The target is LptC from an unclassified member of the Elusimicrobiota, a periplasmic component of the transporter that exports lipopolysaccharide. Its site consists of an exposed strand edge and the neighboring face of a sheet, where hydrophobic side chains lie among charged and polar ones.

Here is the target sequence: MKKLALLLLPLLAACGETASHESLPGVSLLENFSMSEASQGTSRWRLDADRGRLDEKKGVITFSSPRLKFYDADKVSSEITSKTGSLKMQEKAATLNDEVEIRSMRDGMRLSTTKLYYSSARGKIWTEEPVTIHKGRTVITGRGFTANPDLSEIEIQHQETRLAGK

We start from this minibinder of 65 residues: MRIIITVDIEVNEEEGGEKRKERRELEFEGRSETVSPRMLTMLTMFLLMMTPNPRPLGVEIEVEN

Predicted starting complex, target first:
């Protein structure tokens, strides 16, 4: 019987390691996460993400590779993506971070920034960071951006306008 | 898993405004081992809090694996 010394030593050394991440009470880990809301049978928004981490005590979901859609009359009016994001449920507020891209389905406008806020209570998306906007061949730069989620009303706080070069 | 939460609420928008009934639905989906009662409560409260001063009339929760 020659399996005695080799197997027992590694098992004892590894015994306390494997469960610490999964044992956090009130934290749920999700894959292929999605979340959506409808009101009176009409879609309002949809969020898809590759992974999610739900902290039940804090009421916060953090997510990776979020893809957020807003609807107007059951059609997607805008799409927003980023590297990461979070939703603070008690505050009814969301934040998207890193490589934030906003696309309008109405006119093909695209906006890039580093951070974006959404507030359900205000019904607005905004940032105070630098923004770059592409619409056709036009490139607009600025600092600070506020809009409604369907992008029908857009305000840039400090704007510099220039045409796209080749 | 898939969680569908449906609430019926009574909404009073402003002083002197008419009360109206509104149905809202939250769909939550993802791969997870379990659905906790606390998760269901939190998602339900989130859905209700999207309306200021909601008066809930009914709540239905459906959980599918």
């Amino acid at each position: 019987m020659k399996k005695l010394a080799l197997l027992l030593l590694p098992l004892l050394a590894a015994c306390g390691e494997t469960a610490s991440h999964e044992s956090l009470p009130g934290v749920s880990l999700l894959e292929n996460f999605s979340m959506s809301e409808a009101s009176q049978g009409t879609s309002r928004w949809r969020l898809d993400a590759d992974r999610g981490r739900l902290d039940e005590k804090k009421g916060v979901i953090t997510f990776s590779s979020p893809r957020l859609k807003f609807y107007d009359a059951d059609k997607v009016s805008s799409e927003i993506t980023s590297k990461t994001g979070s939703l603070k449920m008690q505050e009814k507020a969301a934040t998207l971070n890193d490589e934030v891209e906003i696309r309008s389905m109405r006119d093909g406008m695209r906006l890039s920034t580093t951070k974006l806020y959404y507030s359900s209570a205000r019904g607005k998306i905004w940032t105070e960071e630098p923004v770059t906007i592409h619409k056709g061949r036009t490139v607009i730069t600025g600092r600070g951006f506020t809009a409604n989620p369907d992008l029908s009303e857009i305000e840039i706080q400090h704007q510099e306008t220039r045409l796209a070069g080749k | 898993m898939r969680i569908i939460i449906t609430v019926d609420i009574e909404v009073n928008e402003e002083e002197g405004g008419e009360k109206r009934k509104e149905r809202r639905e939250l769909e939550f989906e993802g791969r997870s081992e379990t659905v906790s009662p606390r998760m269901l409560t939190m998602l339900t409260m989130f859905l209700l809090m999207m309306t200021p001063n909601p008066r809930p009339l009914g709540v239905e929760i459906e959980v599918e694996n």

Every structure and outcome here is a prediction, with no measurement of binding behind it.

At the outset, the binder's second strand pairs with the target's edge through the backbones of Arg23, Glu25, Glu27, Glu29 and Arg31. Its first helix lays Met39, Met42, Phe46 and Met50 across the sheet. Each step makes substitutions in the best design so far, which we call the template. Residues belong to the binder unless marked as the target's.

We begin with arginine in place of Lys21, proline in place of Glu25 and threonine in place of Glu29. The design underperforms in silico. Position 25 still touches target Ala38 but loses their backbone hydrogen bond, and Arg23 unpairs from target Gln40. Proline has no amide hydrogen to donate, making it the likeliest cause, though it is not tested alone.

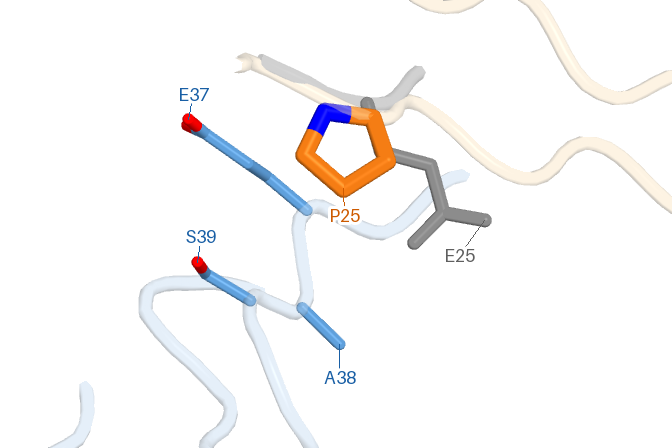
Proline in place of Glu25 beside target Glu37, Ala38 and Ser39, with the old side chain gray, the new orange and target residues blue. Dashes in these pictures mark polar contacts in a single prediction; the text counts only contacts that most of the models share.

Next come glutamine in place of Phe28, isoleucine in place of Phe46 and glutamine in place of Met49. The computed result is about level, so the template stays. In a shifted pose, positions 28 and 46 both leave target Met35, and position 49 leaves target Lys92. New contacts may compensate, including a hydrogen bond from Gln28 to the backbone of target Glu31.

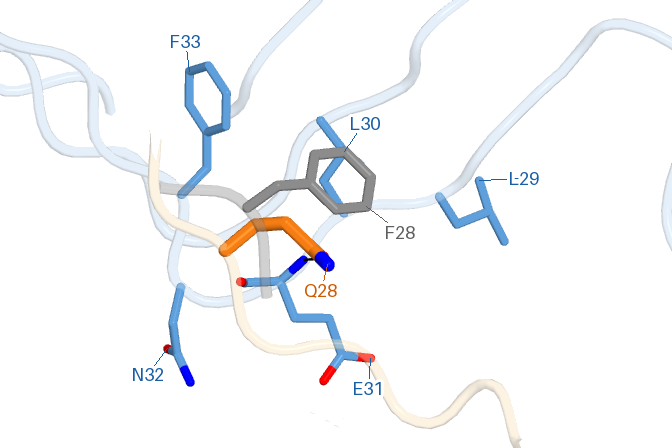
Glutamine in place of Phe28 near target Leu30, Glu31 and Phe33, with the old binder overlaid on the new pose.

With valine in place of Glu27, the modelled interface improves, and this becomes the template. The backbone bond to target Ser36 persists, while Arg24 loses its salt bridge to target Glu37, so the contacts do not explain the gain. Valine's preference for strands may steady the pairing edge.

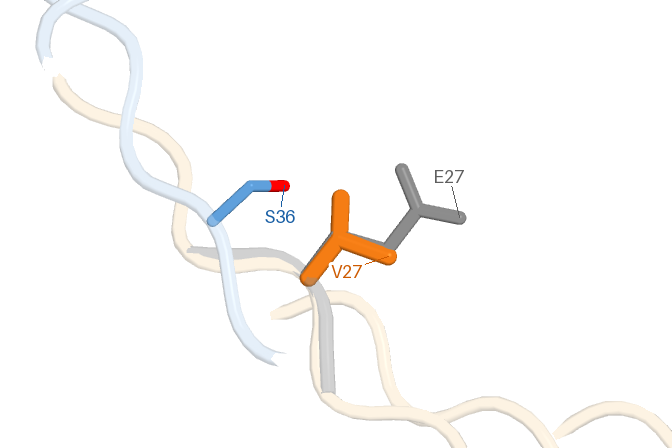
Valine in place of Glu27 opposite target Ser36, with the old binder overlaid on the new pose.

Now take lysine in place of Arg23, phenylalanine in place of Leu43, tyrosine in place of Pro56 and valine in place of Ile61. The combination is computed to be unfavorable. Phe43 reaches from the helix to target Leu30, Met35 and Ile61, but the pose shifts and Met49 loses its hydrogen bond to target Lys92. The larger ring may displace the helix, although positions 56 and 61, away from the interface, could affect the fold.

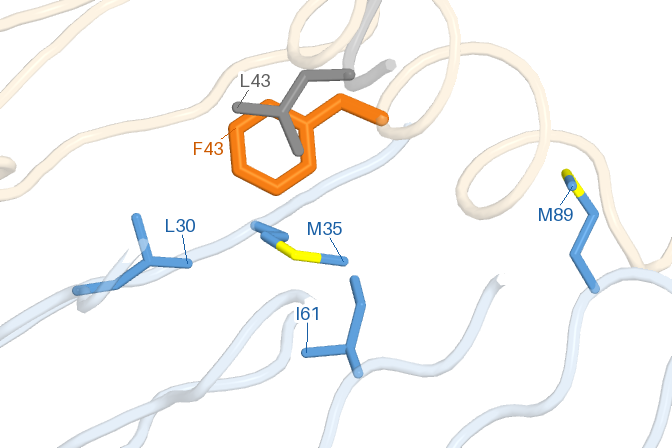
Phenylalanine in place of Leu43 among target Leu30, Met35, Ile61 and Met89.

The next step puts valine in place of Phe28 and leucine in place of both Met42 and Met50. It outperforms the template by a wide margin in silico, and all three carry forward. Val28 keeps target Phe33 while releasing target Leu30 and Met35. Leu42 trades target Leu54 and Gly59 for Gln90, and Leu50 keeps target Glu37 but leaves Trp45. Added contact is thus an unlikely explanation. A strand-favoring valine and less flexible, helix-favoring leucines may instead hold the binder in shape.

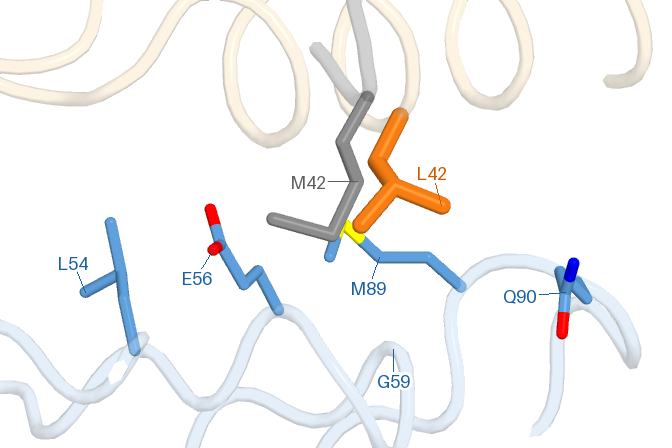
Leucine in place of Met42 with target Leu54, Glu56, Met89 and Gln90.

Consider glutamate in place of Arg23, aspartate in place of Glu25, alanine in place of Gly30 and asparagine in place of Leu43. The modelled interface deteriorates sharply. Positions 23 and 25 stay paired, but Ser36 and Arg38 lose target Glu56, and Met39 loses target Leu54. Polar Asn43 may be a poor neighbor for target Met89, and aspartate generally suits strands poorly.

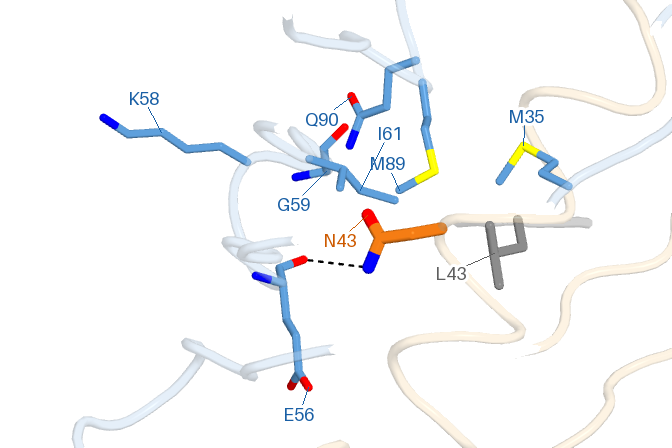
Asparagine in place of Leu43 near target Met35, Glu56, Ile61 and Met89.

Glutamine in place of Glu29, phenylalanine in place of Arg38 and asparagine in place of Met39 together underperform in silico. Gln29 retains only the backbone pairing with target Ser34. Phe38 still lies against target Glu56, but without a complementary charge. Asn39 bonds to target Ser28 and abandons the stretch from target Leu54 to Glu56. Any of these losses could matter.

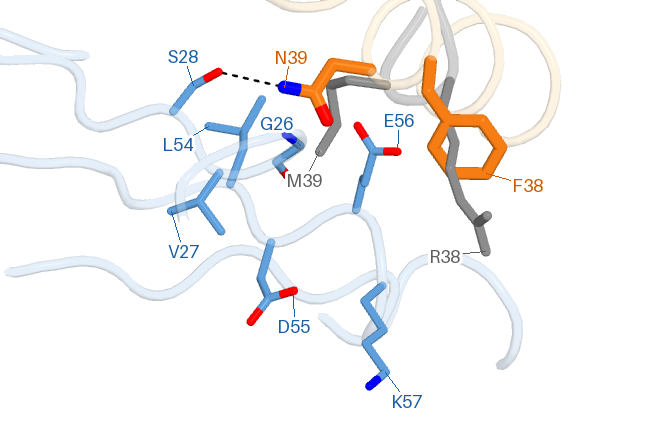
Asparagine in place of Met39 and phenylalanine in place of Arg38, near target Ser28, Leu54 and Glu56.

We move to asparagine in place of both Arg24 and Leu43, with glutamine in place of Glu25. This is computed to be strongly unfavorable. Asn24 bonds to target Ser39 but cannot make the salt bridge to target Glu37, which Arg24 shows again in the current template. Asn43 loses target Met89, and the pose shifts. Both designs with Asn43 fall far behind, suggesting a need for hydrophobic character there, though neither isolates it.

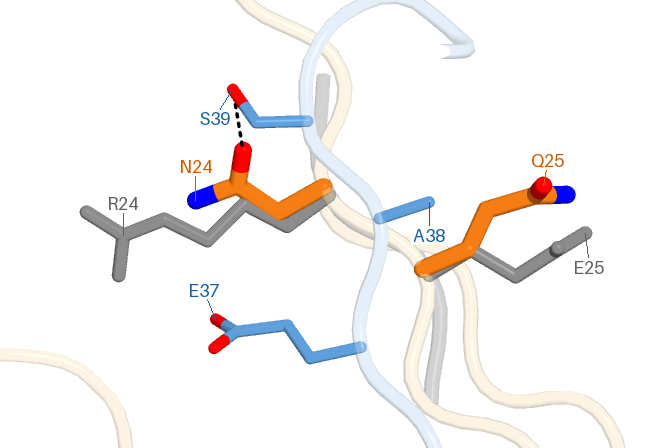
Asparagine in place of Arg24 and glutamine in place of Glu25, along target Glu37, Ala38 and Ser39.

Isoleucine in place of Met39 leaves the prediction essentially unchanged and is not adopted. The branched side chain gives up target Asp55 but still covers target Leu54 and Glu56. Apparently another hydrophobic residue can do methionine's job here.

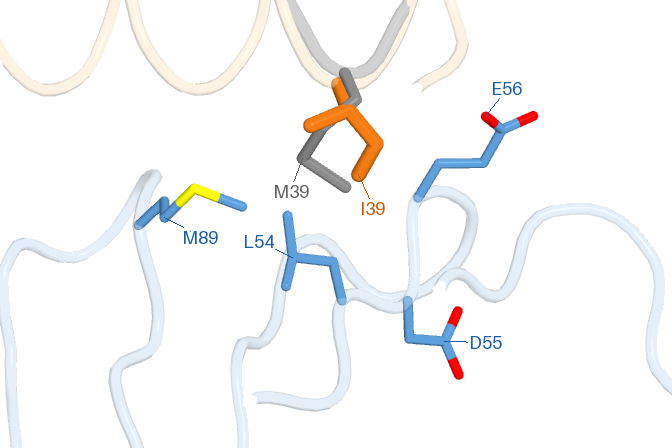
Isoleucine in place of Met39 beside target Leu54, Asp55, Glu56 and Met89.

The following step brings asparagine in place of Ser36, isoleucine in place of Leu43, valine in place of Leu47 and proline in place of Leu50. In silico, it underperforms badly. Asn36 keeps a hydrogen bond to target Glu56 and Ile43 still meets target Met89, while Pro50 exchanges target Glu37 for Ser120 and Ala121. The trouble may lie within the helix, since proline and beta-branched residues favor helices less than leucine does.

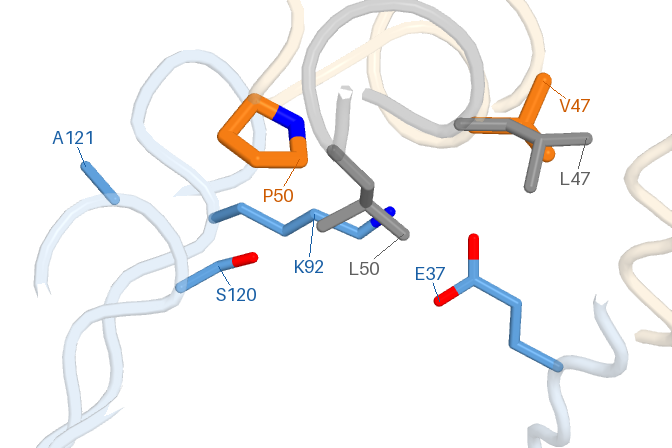
Proline in place of Leu50 and valine in place of Leu47, with target Glu37, Lys92, Ser120 and Ala121.

With proline in place of Glu29, alanine in place of Gly30 and leucine in place of Ser36, the modelled interface deteriorates greatly. Pro29 touches target Asn32 instead of pairing with target Ser34, Leu36 loses the hydrogen bond to target Glu56, and the binder adopts a different pose. Once more, proline at a pairing position plausibly breaks the shared sheet.

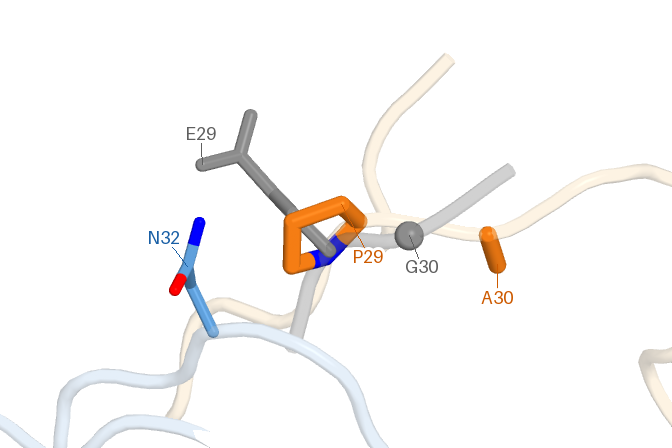
Proline in place of Glu29 and alanine in place of Gly30 near target Asn32, with the old binder overlaid on the new pose.

Then we have alanine in place of Val28, aspartate in place of Glu29 and tryptophan in place of Arg38. The set is computed to be highly unfavorable. Ala28 only grazes target Phe33, and Asp29 keeps just the backbone pairing with target Ser34. Trp38 rests on target Glu56, but Ser36, Met39 and Leu42 all lose that residue. The bulky ring may disturb its neighbors, while alanine may be too small.

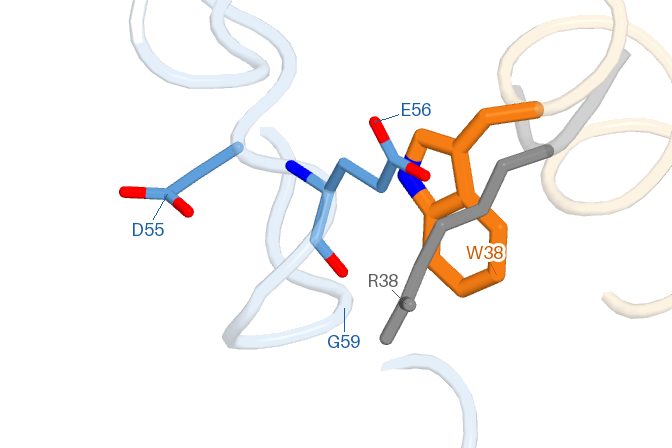
Tryptophan in place of Arg38 near target Asp55, Glu56 and Gly59, with the old binder overlaid on the new pose.

Next are histidine in place of Glu25, methionine in place of Leu43 and arginine in place of both Ser36 and Leu50. This variant underperforms in silico. His25 and Met43 preserve the old contacts, and Arg50 gains a salt bridge to target Glu37. Arg36, however, touches target Glu56 without serine's hydrogen bond. The new charge pair does not appear to offset the combined costs.

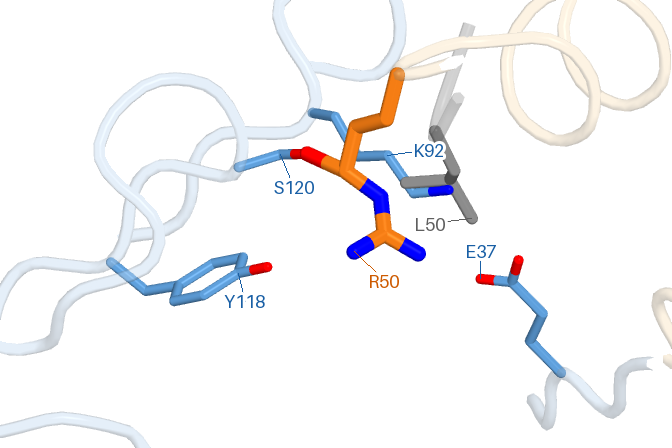
Arginine in place of Leu50 with target Glu37, Lys92, Tyr118 and Ser120.

Now put glutamate in place of Val27, phenylalanine in place of Val28, alanine in place of Ser32 and glutamate in place of Met45. The modelled interface deteriorates. Phe28 regains target Leu30 and Met35, and Glu27 stays paired with target Ser36, but Ala32 loosens from target Leu30 and Glu45 hardly reaches target Gln90. Undoing the valine at 27, favorable on its own earlier, probably contributes.

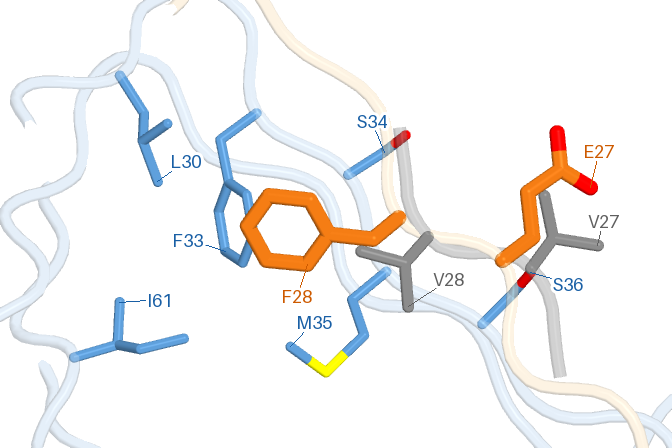
Phenylalanine in place of Val28 and glutamate in place of Val27, against target Leu30, Phe33, Met35 and Ser36.

Another step combines valine in place of Glu25, glycine in place of Ser32, lysine in place of Thr34 and serine in place of Met49. It is computed to be favorable and becomes the template. Val25 stays paired with target Ala38, and Ser49 preserves the contacts with target Lys92. Gly32 eases off target Leu30, but Lys34 in the loop gains a backbone hydrogen bond with target Ser28, as does Lys21 with target Gln40. Another strand-favoring valine may help, though the credit cannot be divided.

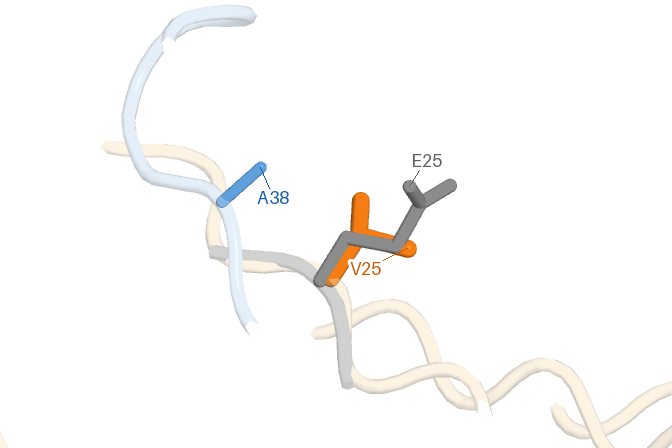
Valine in place of Glu25 opposite target Ala38.

We turn to proline in place of Glu22, phenylalanine in place of Lys34 and asparagine in place of both Val28 and Ser36. The result underperforms severely in silico. As the pose shifts, Pro22 loses target Ser39 and Gln40, and the loop loses its hydrogen bonds to target Ser28 and Glu56. Asn28 still meets target Phe33, but offers that ring a polar group. Both ends of the pairing strand seem to be loosened.

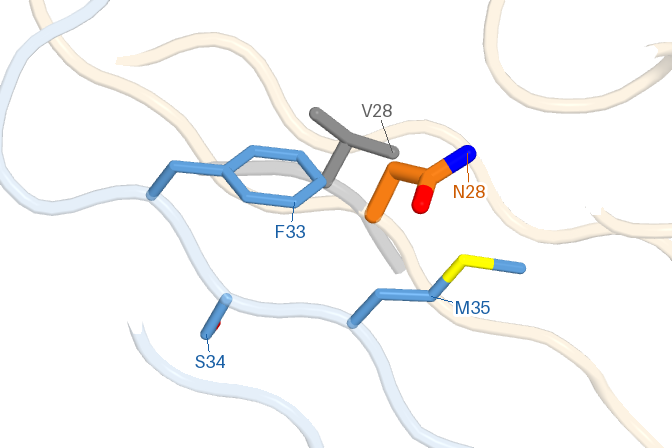
Asparagine in place of Val28 beside target Phe33, Ser34 and Met35.

The best design overall therefore carries Val25, Val27, Val28, Gly32, Lys34, Leu42, Ser49 and Leu50. It far outperforms the start in silico, and its interface is predicted with confidence.

Its sequence is: MRIIITVDIEVNEEEGGEKRKERRVLVVEGRGEKVSPRMLTLLTMFLLSLTPNPRPLGVEIEVEN

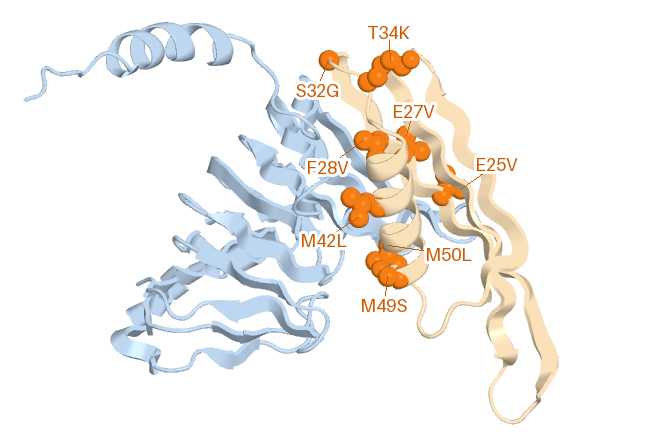
The whole final complex, with the target pale blue, the binder pale orange and side chains that differ from the start as orange spheres.

So what does this target want? The predictions favor an unbroken strand whose positions 23, 25, 27, 29 and 31 pair with the target's edge from Gln40 to Glu31. Valine suits position 27 and probably 25 and 28. Along that strand, the favored design sets polar Glu22 by target Ser39 and Gln40, Arg24 by target Glu37, hydrophobic Leu26 on target Met35 and Trp45, and Val28 on target Phe33.

Across the sheet, the predictions favor a hydrophobic helix face, with methionine or isoleucine at 39, leucine at 42, 43 and 50, and Phe46 over target Met35, Trp45, Leu87 and Met89. Small, polar Ser36 and positive Arg38 attend to target Glu56.

The things to avoid are inferred from combined substitutions: proline in the pairing strand or helix, asparagine or phenylalanine at 43, aromatic rings at 38, and larger replacements for Ser36. In these models, side chains that suit the binder's own strand and helix seem to count for more than extra contacts.